# Nanobody design against an Actinomycetes glyoxalase-like domain-containing protein

Target, a glyoxalase-like domain-containing protein from Actinomycetes: MATYIKSVTFDCADALVVGRFWAAALGGELEEDSTSDKSFVEAPGWGGPNLWFQRVPESKTTKLRMHFDLRAPDGVAAEVKRLEALGATVADNQREDDQREDDQGELVVMRDPEGNEFCVEL

Starting nanobody, numbered sequentially along the chain: QLQLVESGGGLVQAGGSLRLSCTASGSYISGGWFRQGPGKEREFVAYIRVSNGRTYYADSVKGRFTISRDNAKNTLYLQMNSLKSEDTAVYYCAARELPDSYEEDVWGKGTRVTVSS

Predicted starting complex, target first:
Amino acid sequence: MATYIKSVTFDCADALVVGRFWAAALGGELEEDSTSDKSFVEAPGWGGPNLWFQRVPESKTTKLRMHFDLRAPDGVAAEVKRLEALGATVADNQREDDQREDDQGELVVMRDPEGNEFCVEL
Amino acid sequence: QLQLVESGGGLVQAGGSLRLSCTASGSYISGGWFRQGPGKEREFVAYIRVSNGRTYYADSVKGRFTISRDNAKNTLYLQMNSLKSEDTAVYYCAARELPDSYEEDVWGKGTRVTVSS
Repeated sequence: MATYIKSVTFDCADALVVGRFWAAALGGELEEDSTSDKSFVEAPGWGGPNLWFQRVPESKTTKLRMHFDLRAPDGVAAEVKRLEALGATVADNQREDDQREDDQGELVVMRDPEGNEFCVEL
Repeated sequence: QLQLVESGGGLVQAGGSLRLSCTASGSYISGGWFRQGPGKEREFVAYIRVSNGRTYYADSVKGRFTISRDNAKNTLYLQMNSLKSEDTAVYYCAARELPDSYEEDVWGKGTRVTVSS
């Protein structure tokens, strides 16, 4: 059996804020003993990968060098609205790109509540 | 260390039922059942989240199998109805703990279920 990704760990400012967001976004479960210092999101049905969030003193100062691409099989626009209601924002540079007719609505760059970038796409 | 003990396996005719039990010696956040048929890889069967009772099932068992938990006895159950020969396997109870360094999955020794035609 080959090595596989068991979990992904994020550094963060508040592990409950991002933990709650990602649990709701991905349909996972935030572990009850999670704190603002450290949290765990269990993937639904042991389907992994799970998420760990750990508070660190340093702030995010540059864009991420790794990000999630999320499938939105019921439509990108609807999923973006759902994620905004959970606390995500659309990245400002993507609003200018949203006026391009050739790829409008097929991919949207978003930020989680701590500004971590991710993509939403079909 | 968390210990898991399965019971309830045995021989049953196709169409029959069995209930598997798994008693845990301590706390865990989620539990489930996996199975390994002859010459096959271990596969997911069912999962339950302790805190809210949310369940998931493999497509092959939906509608026939039910996972449940008795919190007072710290016991997981797998009710298996409408059994088929392809359900023949060693069934493993599993539970997930959260030690400081990473999540840990703990496994029972397994209980054999044989479905005869």

All structures and binding effects here are computed predictions, with no laboratory measurement behind them.

## Around target Glu42 and Trp46

The first design combines the nanobody mutations Gly31Tyr, Ser51Asp and Tyr56Gly, and is predicted to diminish binding sharply. Originally, Gly31 grazes target Trp46, Ser51 hydrogen-bonds to target Glu32, and Tyr56 rests on target Pro44 and Gly45. The variant cannot be placed reliably. Aspartate may repel the nearby glutamate and tyrosine may crowd the tryptophan, but their effects cannot be separated. The starting nanobody remains the current lead.

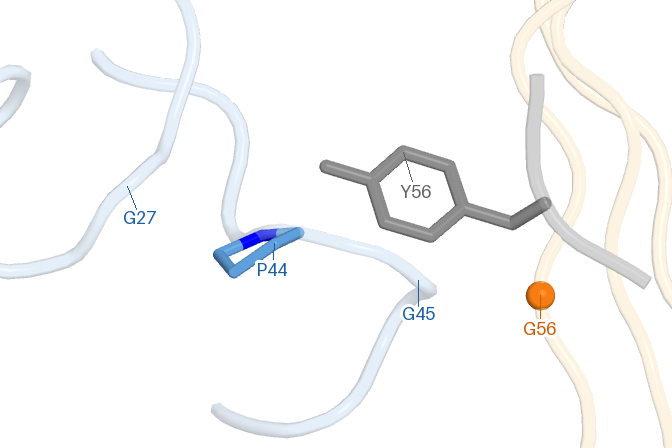
Tyr56Gly near target Gly27, Pro44 and Gly45, with the old side chain gray, the new one orange and target residues blue. Throughout, dashed lines are the polar contacts of just the one model drawn; the description keeps to bonds found in a majority of the models.

Ser30Tyr, Arg96Trp and Pro99Met together greatly diminish predicted binding and are dropped. In the current lead, Ser30 hydrogen-bonds to target Glu42 and Trp46, while Arg96 forms a salt bridge with that glutamate and lies against that tryptophan. Pro99 has no lasting contact. No dependable complex emerges, possibly because large rings replace both a compact hydroxyl and a complementary charge.

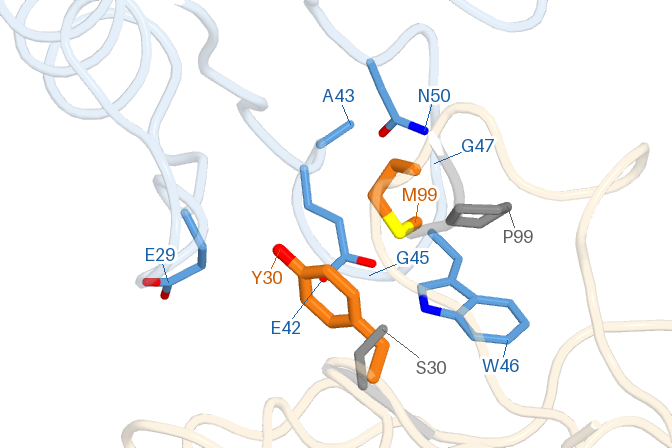
Pro99Met and Ser30Tyr, overlaid on the earlier pose, near target Glu42, Gly45 and Trp46.

Ile29Phe alone is predicted to diminish binding severely and is not kept. Ile29 sits against target Glu31 and Phe40, whereas the variant's position is uncertain. Both side chains are hydrophobic, so the size or flat shape of the ring is the likelier problem.

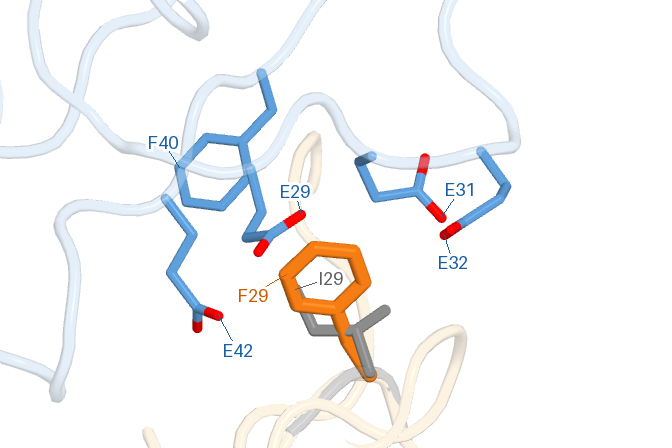
Ile29Phe, overlaid on the earlier pose, near target Glu31, Phe40 and Glu42.

With Ser30Lys, Arg49Tyr and Leu98Tyr, modelled binding diminishes steeply, and the current lead stands. Arg49 forms salt bridges with target Glu32 and Glu42, and Leu98 nestles among target Glu31, Phe40 and Trp52. The new contacts are unresolved. Losing the Ser30 hydroxyl or enlarging Leu98 could matter as much as removing the arginine.

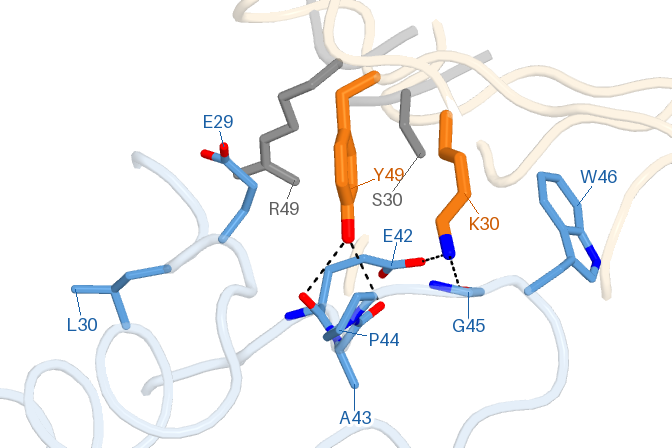
Arg49Tyr and Ser30Lys near target Glu29, Glu42 and Trp46.

## Polar contacts on the target's strands and loops

Glu103Ile is predicted to diminish binding and is set aside. Glu103 hydrogen-bonds to target Asn50 and Trp52, leans on target Lys6 and Phe40, and also bonds to that lysine through its backbone. The variant has no trustworthy placement. An isoleucine side chain cannot accept hydrogen bonds, which plausibly explains the loss.

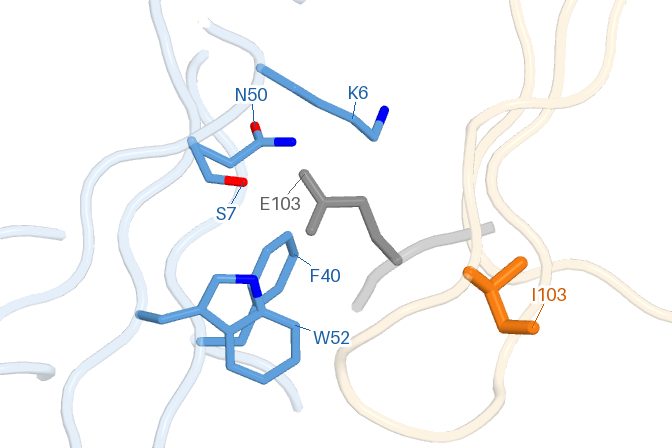
Glu103Ile among target Lys6, Phe40, Asn50 and Trp52.

Combining Ser30Ala, Ser51Gly and Arg96Ser strongly diminishes computed binding, so none is retained. These mutations strip away the hydroxyls that bond to target Glu42, Trp46 and Glu32, along with the Arg96 salt bridge. The bound arrangement is unclear, but the result suggests that the target's acidic groups need their polar partners.

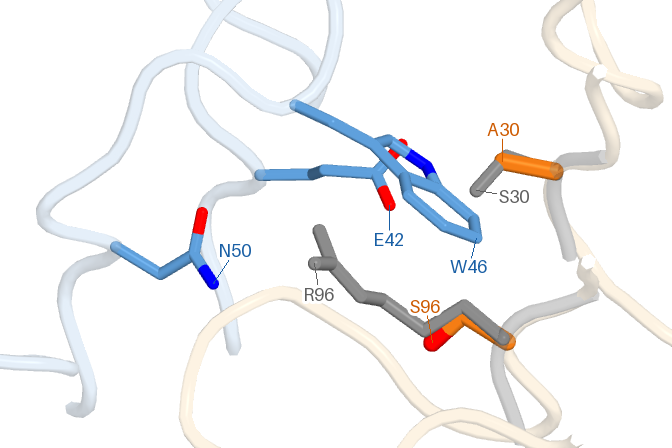
Arg96Ser and Ser30Ala, overlaid on the earlier pose, near target Glu42, Trp46 and Asn50.

Asn52Ser leaves predicted binding essentially unchanged, and the current lead stays. Asn52 hydrogen-bonds to target Glu29, which the shorter serine only brushes. Elsewhere, Glu103 gains a salt bridge with target Lys6 and Ile29 loses its packing against target Glu31, so gains and losses may cancel.

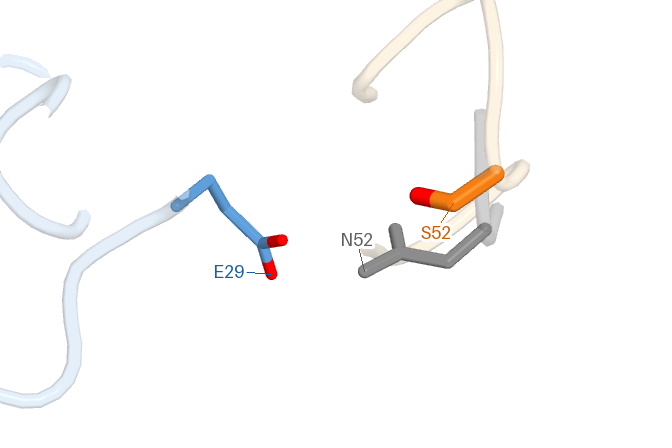
Asn52Ser beside target Glu29.

Ser30Thr, Asn52Ser and Tyr102His together are predicted to boost binding, and this design becomes the current lead. Thr30 keeps the hydrogen bond to target Glu42 and gives up the one to target Trp46, but now packs against both. Its extra methyl group may improve the fit while preserving the hydroxyl.

Here Ser52 does hydrogen-bond to target Glu29, and His102, like the tyrosine before it, only skims target Trp52. Nanobody Tyr47 trades its bond to target Glu42 for one to the backbone of target Gly45. Arg96 adds a bond to the backbone of target Trp46, and Ser101 settles against target Trp52. No single mutation can take the credit.

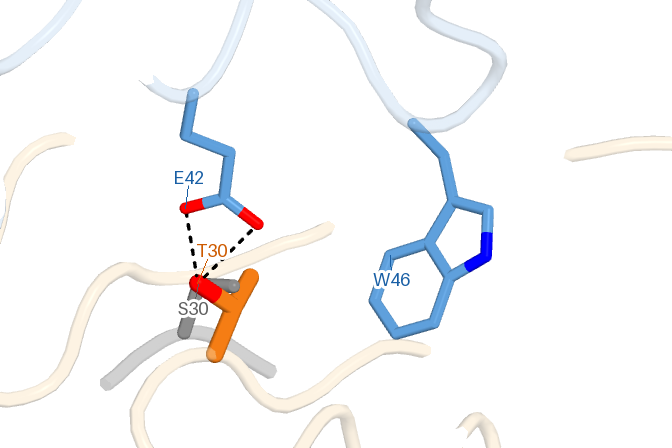
Ser30Thr beside target Glu42 and Trp46.

## The target's Pro44 loop and the interface margin

Gly31Ala, Arg49Phe and Tyr56Gly boost predicted binding, and all are carried into the current lead. Beforehand, Arg49 forms salt bridges with target Glu29 and Glu42 and bonds to the backbone of target Ala43. Phe49 instead lies across target Gly28, Glu29, Glu42 and Pro44. Backbone, proline and the carbon portions of glutamates can all support a ring, which may explain why this acidic patch accepts one.

Position 31 stays at the fringe of target Trp46, and Gly56 gives up only a faint contact with target Gly45. Nanobody Ile29, Phe44 and Tyr47 gain packing against target Glu42, Gly45 and Pro44, respectively. Tyr47 and Arg96 lose their bonds to the target backbone, and Tyr47 no longer rests on target Trp46. Each mutation's share of the gain is unknown.

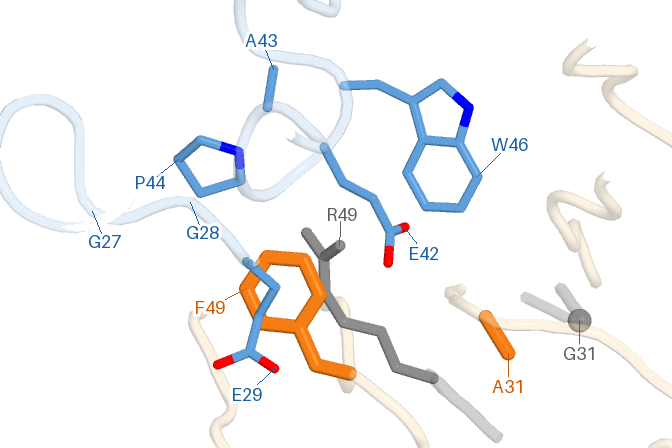
Arg49Phe and Gly31Ala near target Gly28, Glu29, Glu42, Pro44 and Trp46.

On its own, Glu97Ile is predicted to boost binding and joins the current lead. Neither residue touches the target consistently, although the Ser52 backbone gains a hydrogen bond to target Glu29. Direct contacts do not explain the gain. Removing a negative charge may help against an acidic surface, or isoleucine may steady the nanobody's loop.

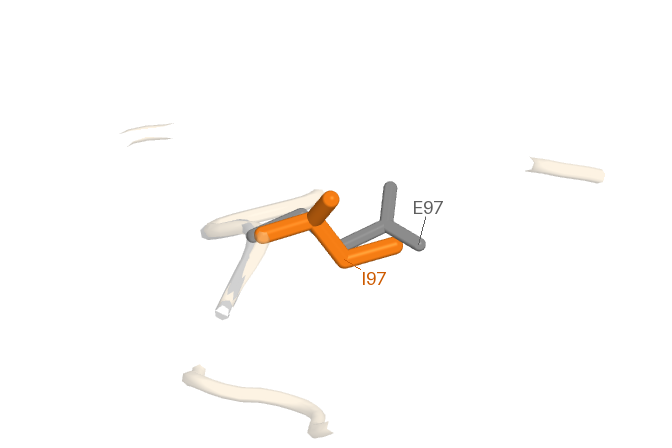
Glu97Ile, with no target residue near enough to be drawn.

## Nanobody side chains facing target Glu42 to Trp46

A design with Tyr47Leu, Arg96Lys and Asp105Glu is expected to diminish binding greatly and is discarded. In the current lead, Tyr47 covers target Pro44 and Gly45, Arg96 pairs with target Glu42, and Asp105 hydrogen-bonds to and packs against target Trp46. No reliable pose is found. Since the charges are preserved, side-chain shape and reach probably matter.

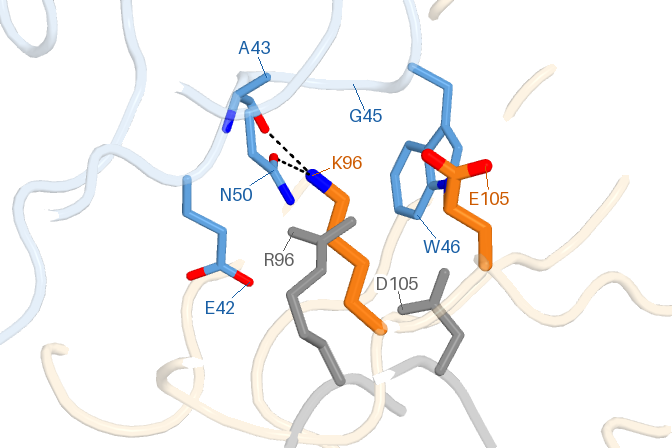
Arg96Lys and Asp105Glu near target Glu42, Trp46 and Asn50.

By itself, Arg96Tyr diminishes predicted binding and is not adopted. Tyrosine still lies against target Trp46 but cannot form the salt bridge with target Glu42. Glu103 also loses its salt bridge with target Lys6, and Asp105 its packing against target Trp46. Packing alone appears insufficient to replace arginine here.

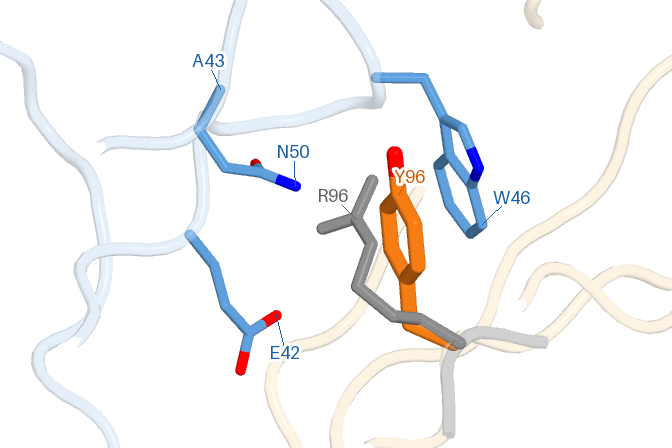
Arg96Tyr beside target Glu42 and Trp46.

Thr30Tyr, Phe49Gly and Ser51Ala are predicted to diminish binding heavily, leaving the current lead in place. Glycine removes the ring spanning target Gly28, Glu29, Glu42 and Pro44, and alanine removes the hydroxyl bonded to target Glu32. Tyrosine may also overfill the space beside target Trp46, though the complex is too uncertain to confirm this.

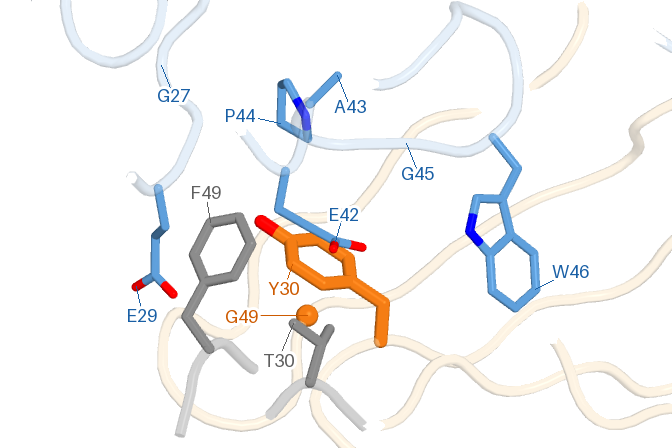
Thr30Tyr and Phe49Gly near target Glu29, Glu42, Pro44 and Trp46.

When Ile29Gly, Tyr47Trp and Ala95Leu are combined, computed binding diminishes sharply, and the design is dropped. Trp47 keeps the contacts with target Pro44 and Gly45 and adds target Trp46, which position 95 still hardly reaches. However, Gly29 retains little of isoleucine's contact with target Glu42, and Arg96 loses its salt bridge there. Ser51 gains a bond to target Glu29 as the Ser52 backbone loses one, and Phe44 leaves target Gly45. The losses around target Glu42 may outweigh the added packing.

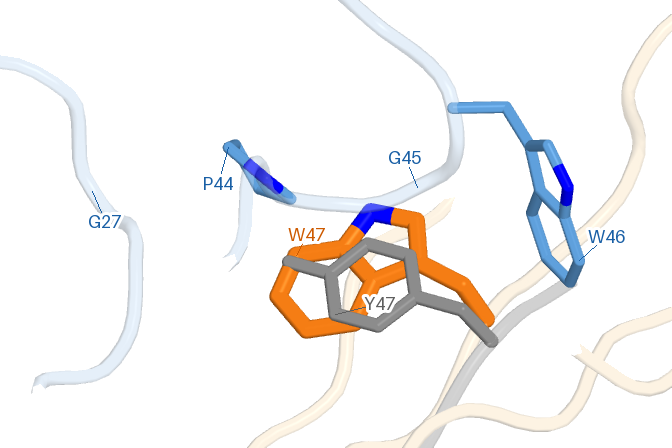
Tyr47Trp near target Pro44, Gly45 and Trp46.

## The acidic loop around target Glu29

Ile29Asn, Arg54His and Asp105Ile severely diminish predicted binding and are not kept. Arg54 forms a salt bridge with target Glu29 and bonds to the backbone of target Gly27 and Gly28. Histidine, shorter and mostly neutral, is unlikely to do the same. The Ile29 packing and Asp105 hydrogen bond are also at risk, but the new contacts cannot be established.

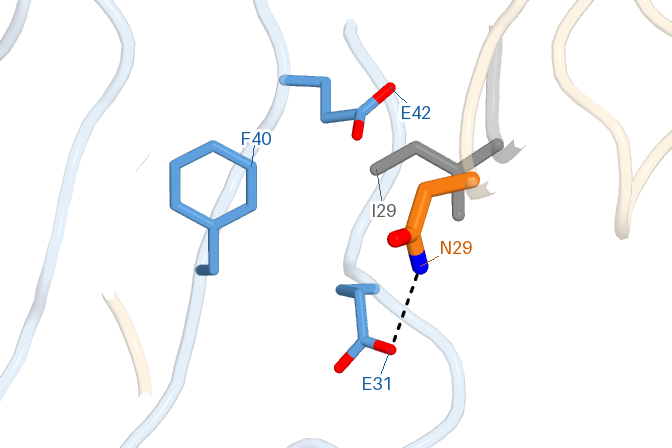
Ile29Asn near target Glu31, Phe40 and Glu42.

Together, Thr30Leu, Ser52Arg and Asp105Ser are expected to diminish binding steeply, so the current lead holds. The replaced residues hydrogen-bond to target Glu42, Glu29 and Trp46, respectively. Arginine could in principle pair with target Glu29, yet no convincing complex forms. Its bulk, or the loss of the other bonds, may be responsible.

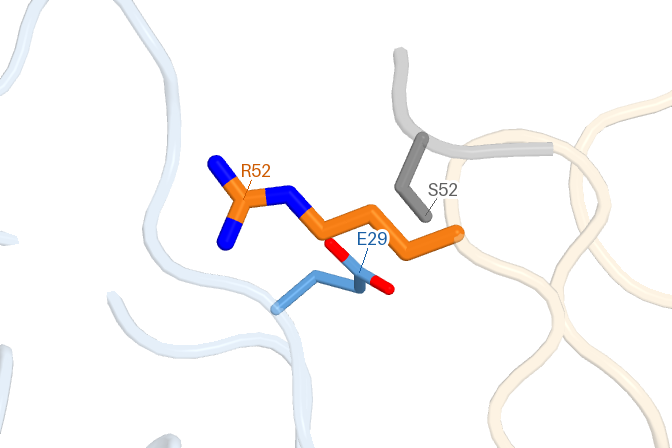
Ser52Arg beside target Glu29.

Modelled binding diminishes greatly with Ile29Arg, Ser51His and Asp105Leu, and the design is set aside. Arg29 exchanges packing against target Glu42 for salt bridges with target Glu31 and Asp33. His51 preserves the contacts with target Glu32, while Leu105 touches target Trp46 without a hydrogen bond. Nanobody Pro99 and Asp100 gain packing, but Phe49, Ser52 and Leu98 each lose some contact. New salt bridges apparently do not compensate for disturbing the existing fit.

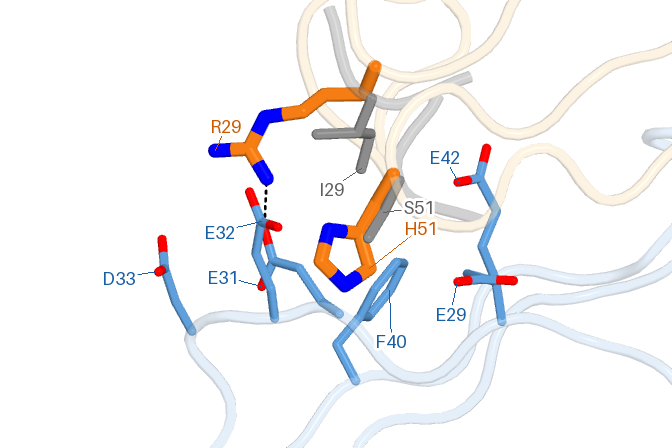
Ile29Arg and Ser51His near target Glu31, Glu32, Asp33 and Glu42.

## Around target Trp46 and Trp52

Arg54Thr, Arg96His and Glu103Trp are predicted to diminish binding strongly and are not retained. Thr54 loses arginine's hold on target Gly27, Gly28 and Glu29. His96 hydrogen-bonds to and packs against target Glu42 and Trp46, but forms no salt bridge. Trp103 contacts target Lys6, Ser7, Phe40 and Asn50, giving up the salt bridge to that lysine and the hydrogen bonds to target Asn50 and Trp52. Lost charge pairing is a plausible common cause.

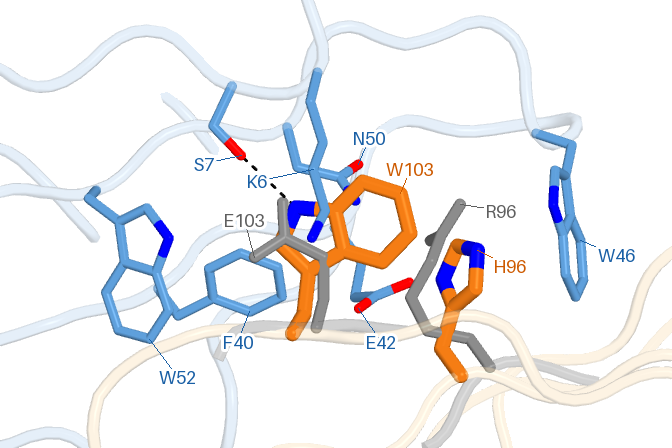
Glu103Trp and Arg96His among target Lys6, Phe40, Glu42, Trp46 and Trp52.

Thr30Trp alone sharply diminishes predicted binding, and the current lead is unchanged. Threonine bonds to target Glu42 while tucked against target Trp46, whereas the variant cannot be positioned with confidence. This site probably needs both small size and a hydroxyl, consistent with the designs carrying alanine, leucine, lysine or tyrosine here.

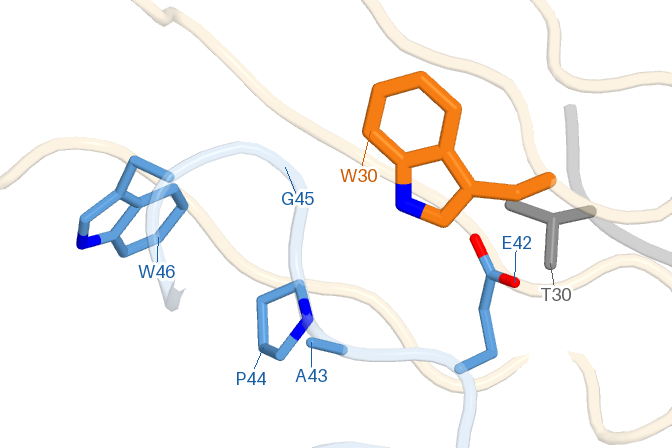
Thr30Trp near target Glu42, Pro44 and Trp46.

## The whole interface

The best design carries Ser30Thr, Gly31Ala, Arg49Phe, Asn52Ser, Tyr56Gly, Glu97Ile and Tyr102His, which together are predicted to boost binding greatly over the start.

Its sequence: QLQLVESGGGLVQAGGSLRLSCTASGSYITAGWFRQGPGKEREFVAYIFVSSGRTGYADSVKGRFTISRDNAKNTLYLQMNSLKSEDTAVYYCAARILPDSHEEDVWGKGTRVTVSS

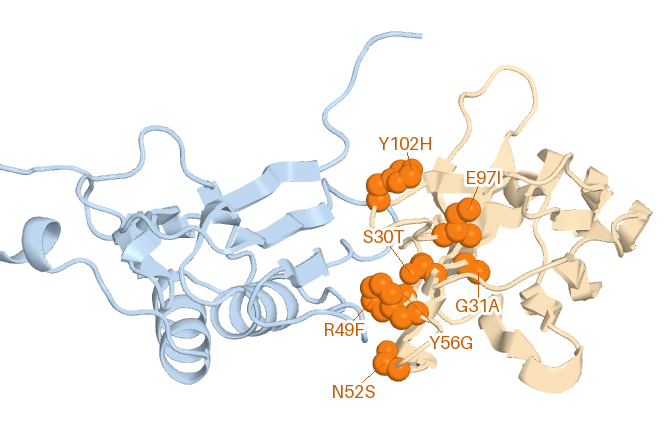
The final complex, with the target pale blue, the nanobody pale orange and side chains that differ from the start as orange spheres.

The predictions favor a close fit around target Glu42 and Trp46: a small hydroxyl-bearing residue at nanobody position 30, arginine at 96 and isoleucine at 29. They also favor glutamate at 103, facing target Lys6, Asn50 and Trp52, and isoleucine over glutamate at 97, despite its lack of direct contact.

Evidence for other positions comes mostly from combined mutations. It points to aromatic residues at 47 and 49 against the target's Pro44 loop, leucine at 98 against target Phe40 and Trp52, and aspartate at 105 beside target Trp46. Small polar residues at 51 and 52, with arginine at 54, appear to suit the target's acidic loop.

The predictions argue against large rings at 29 or 30 and against exchanging the charged residues at 96 or 103 for packing alone. An added contact is unlikely to help if it disturbs the network around target Glu42.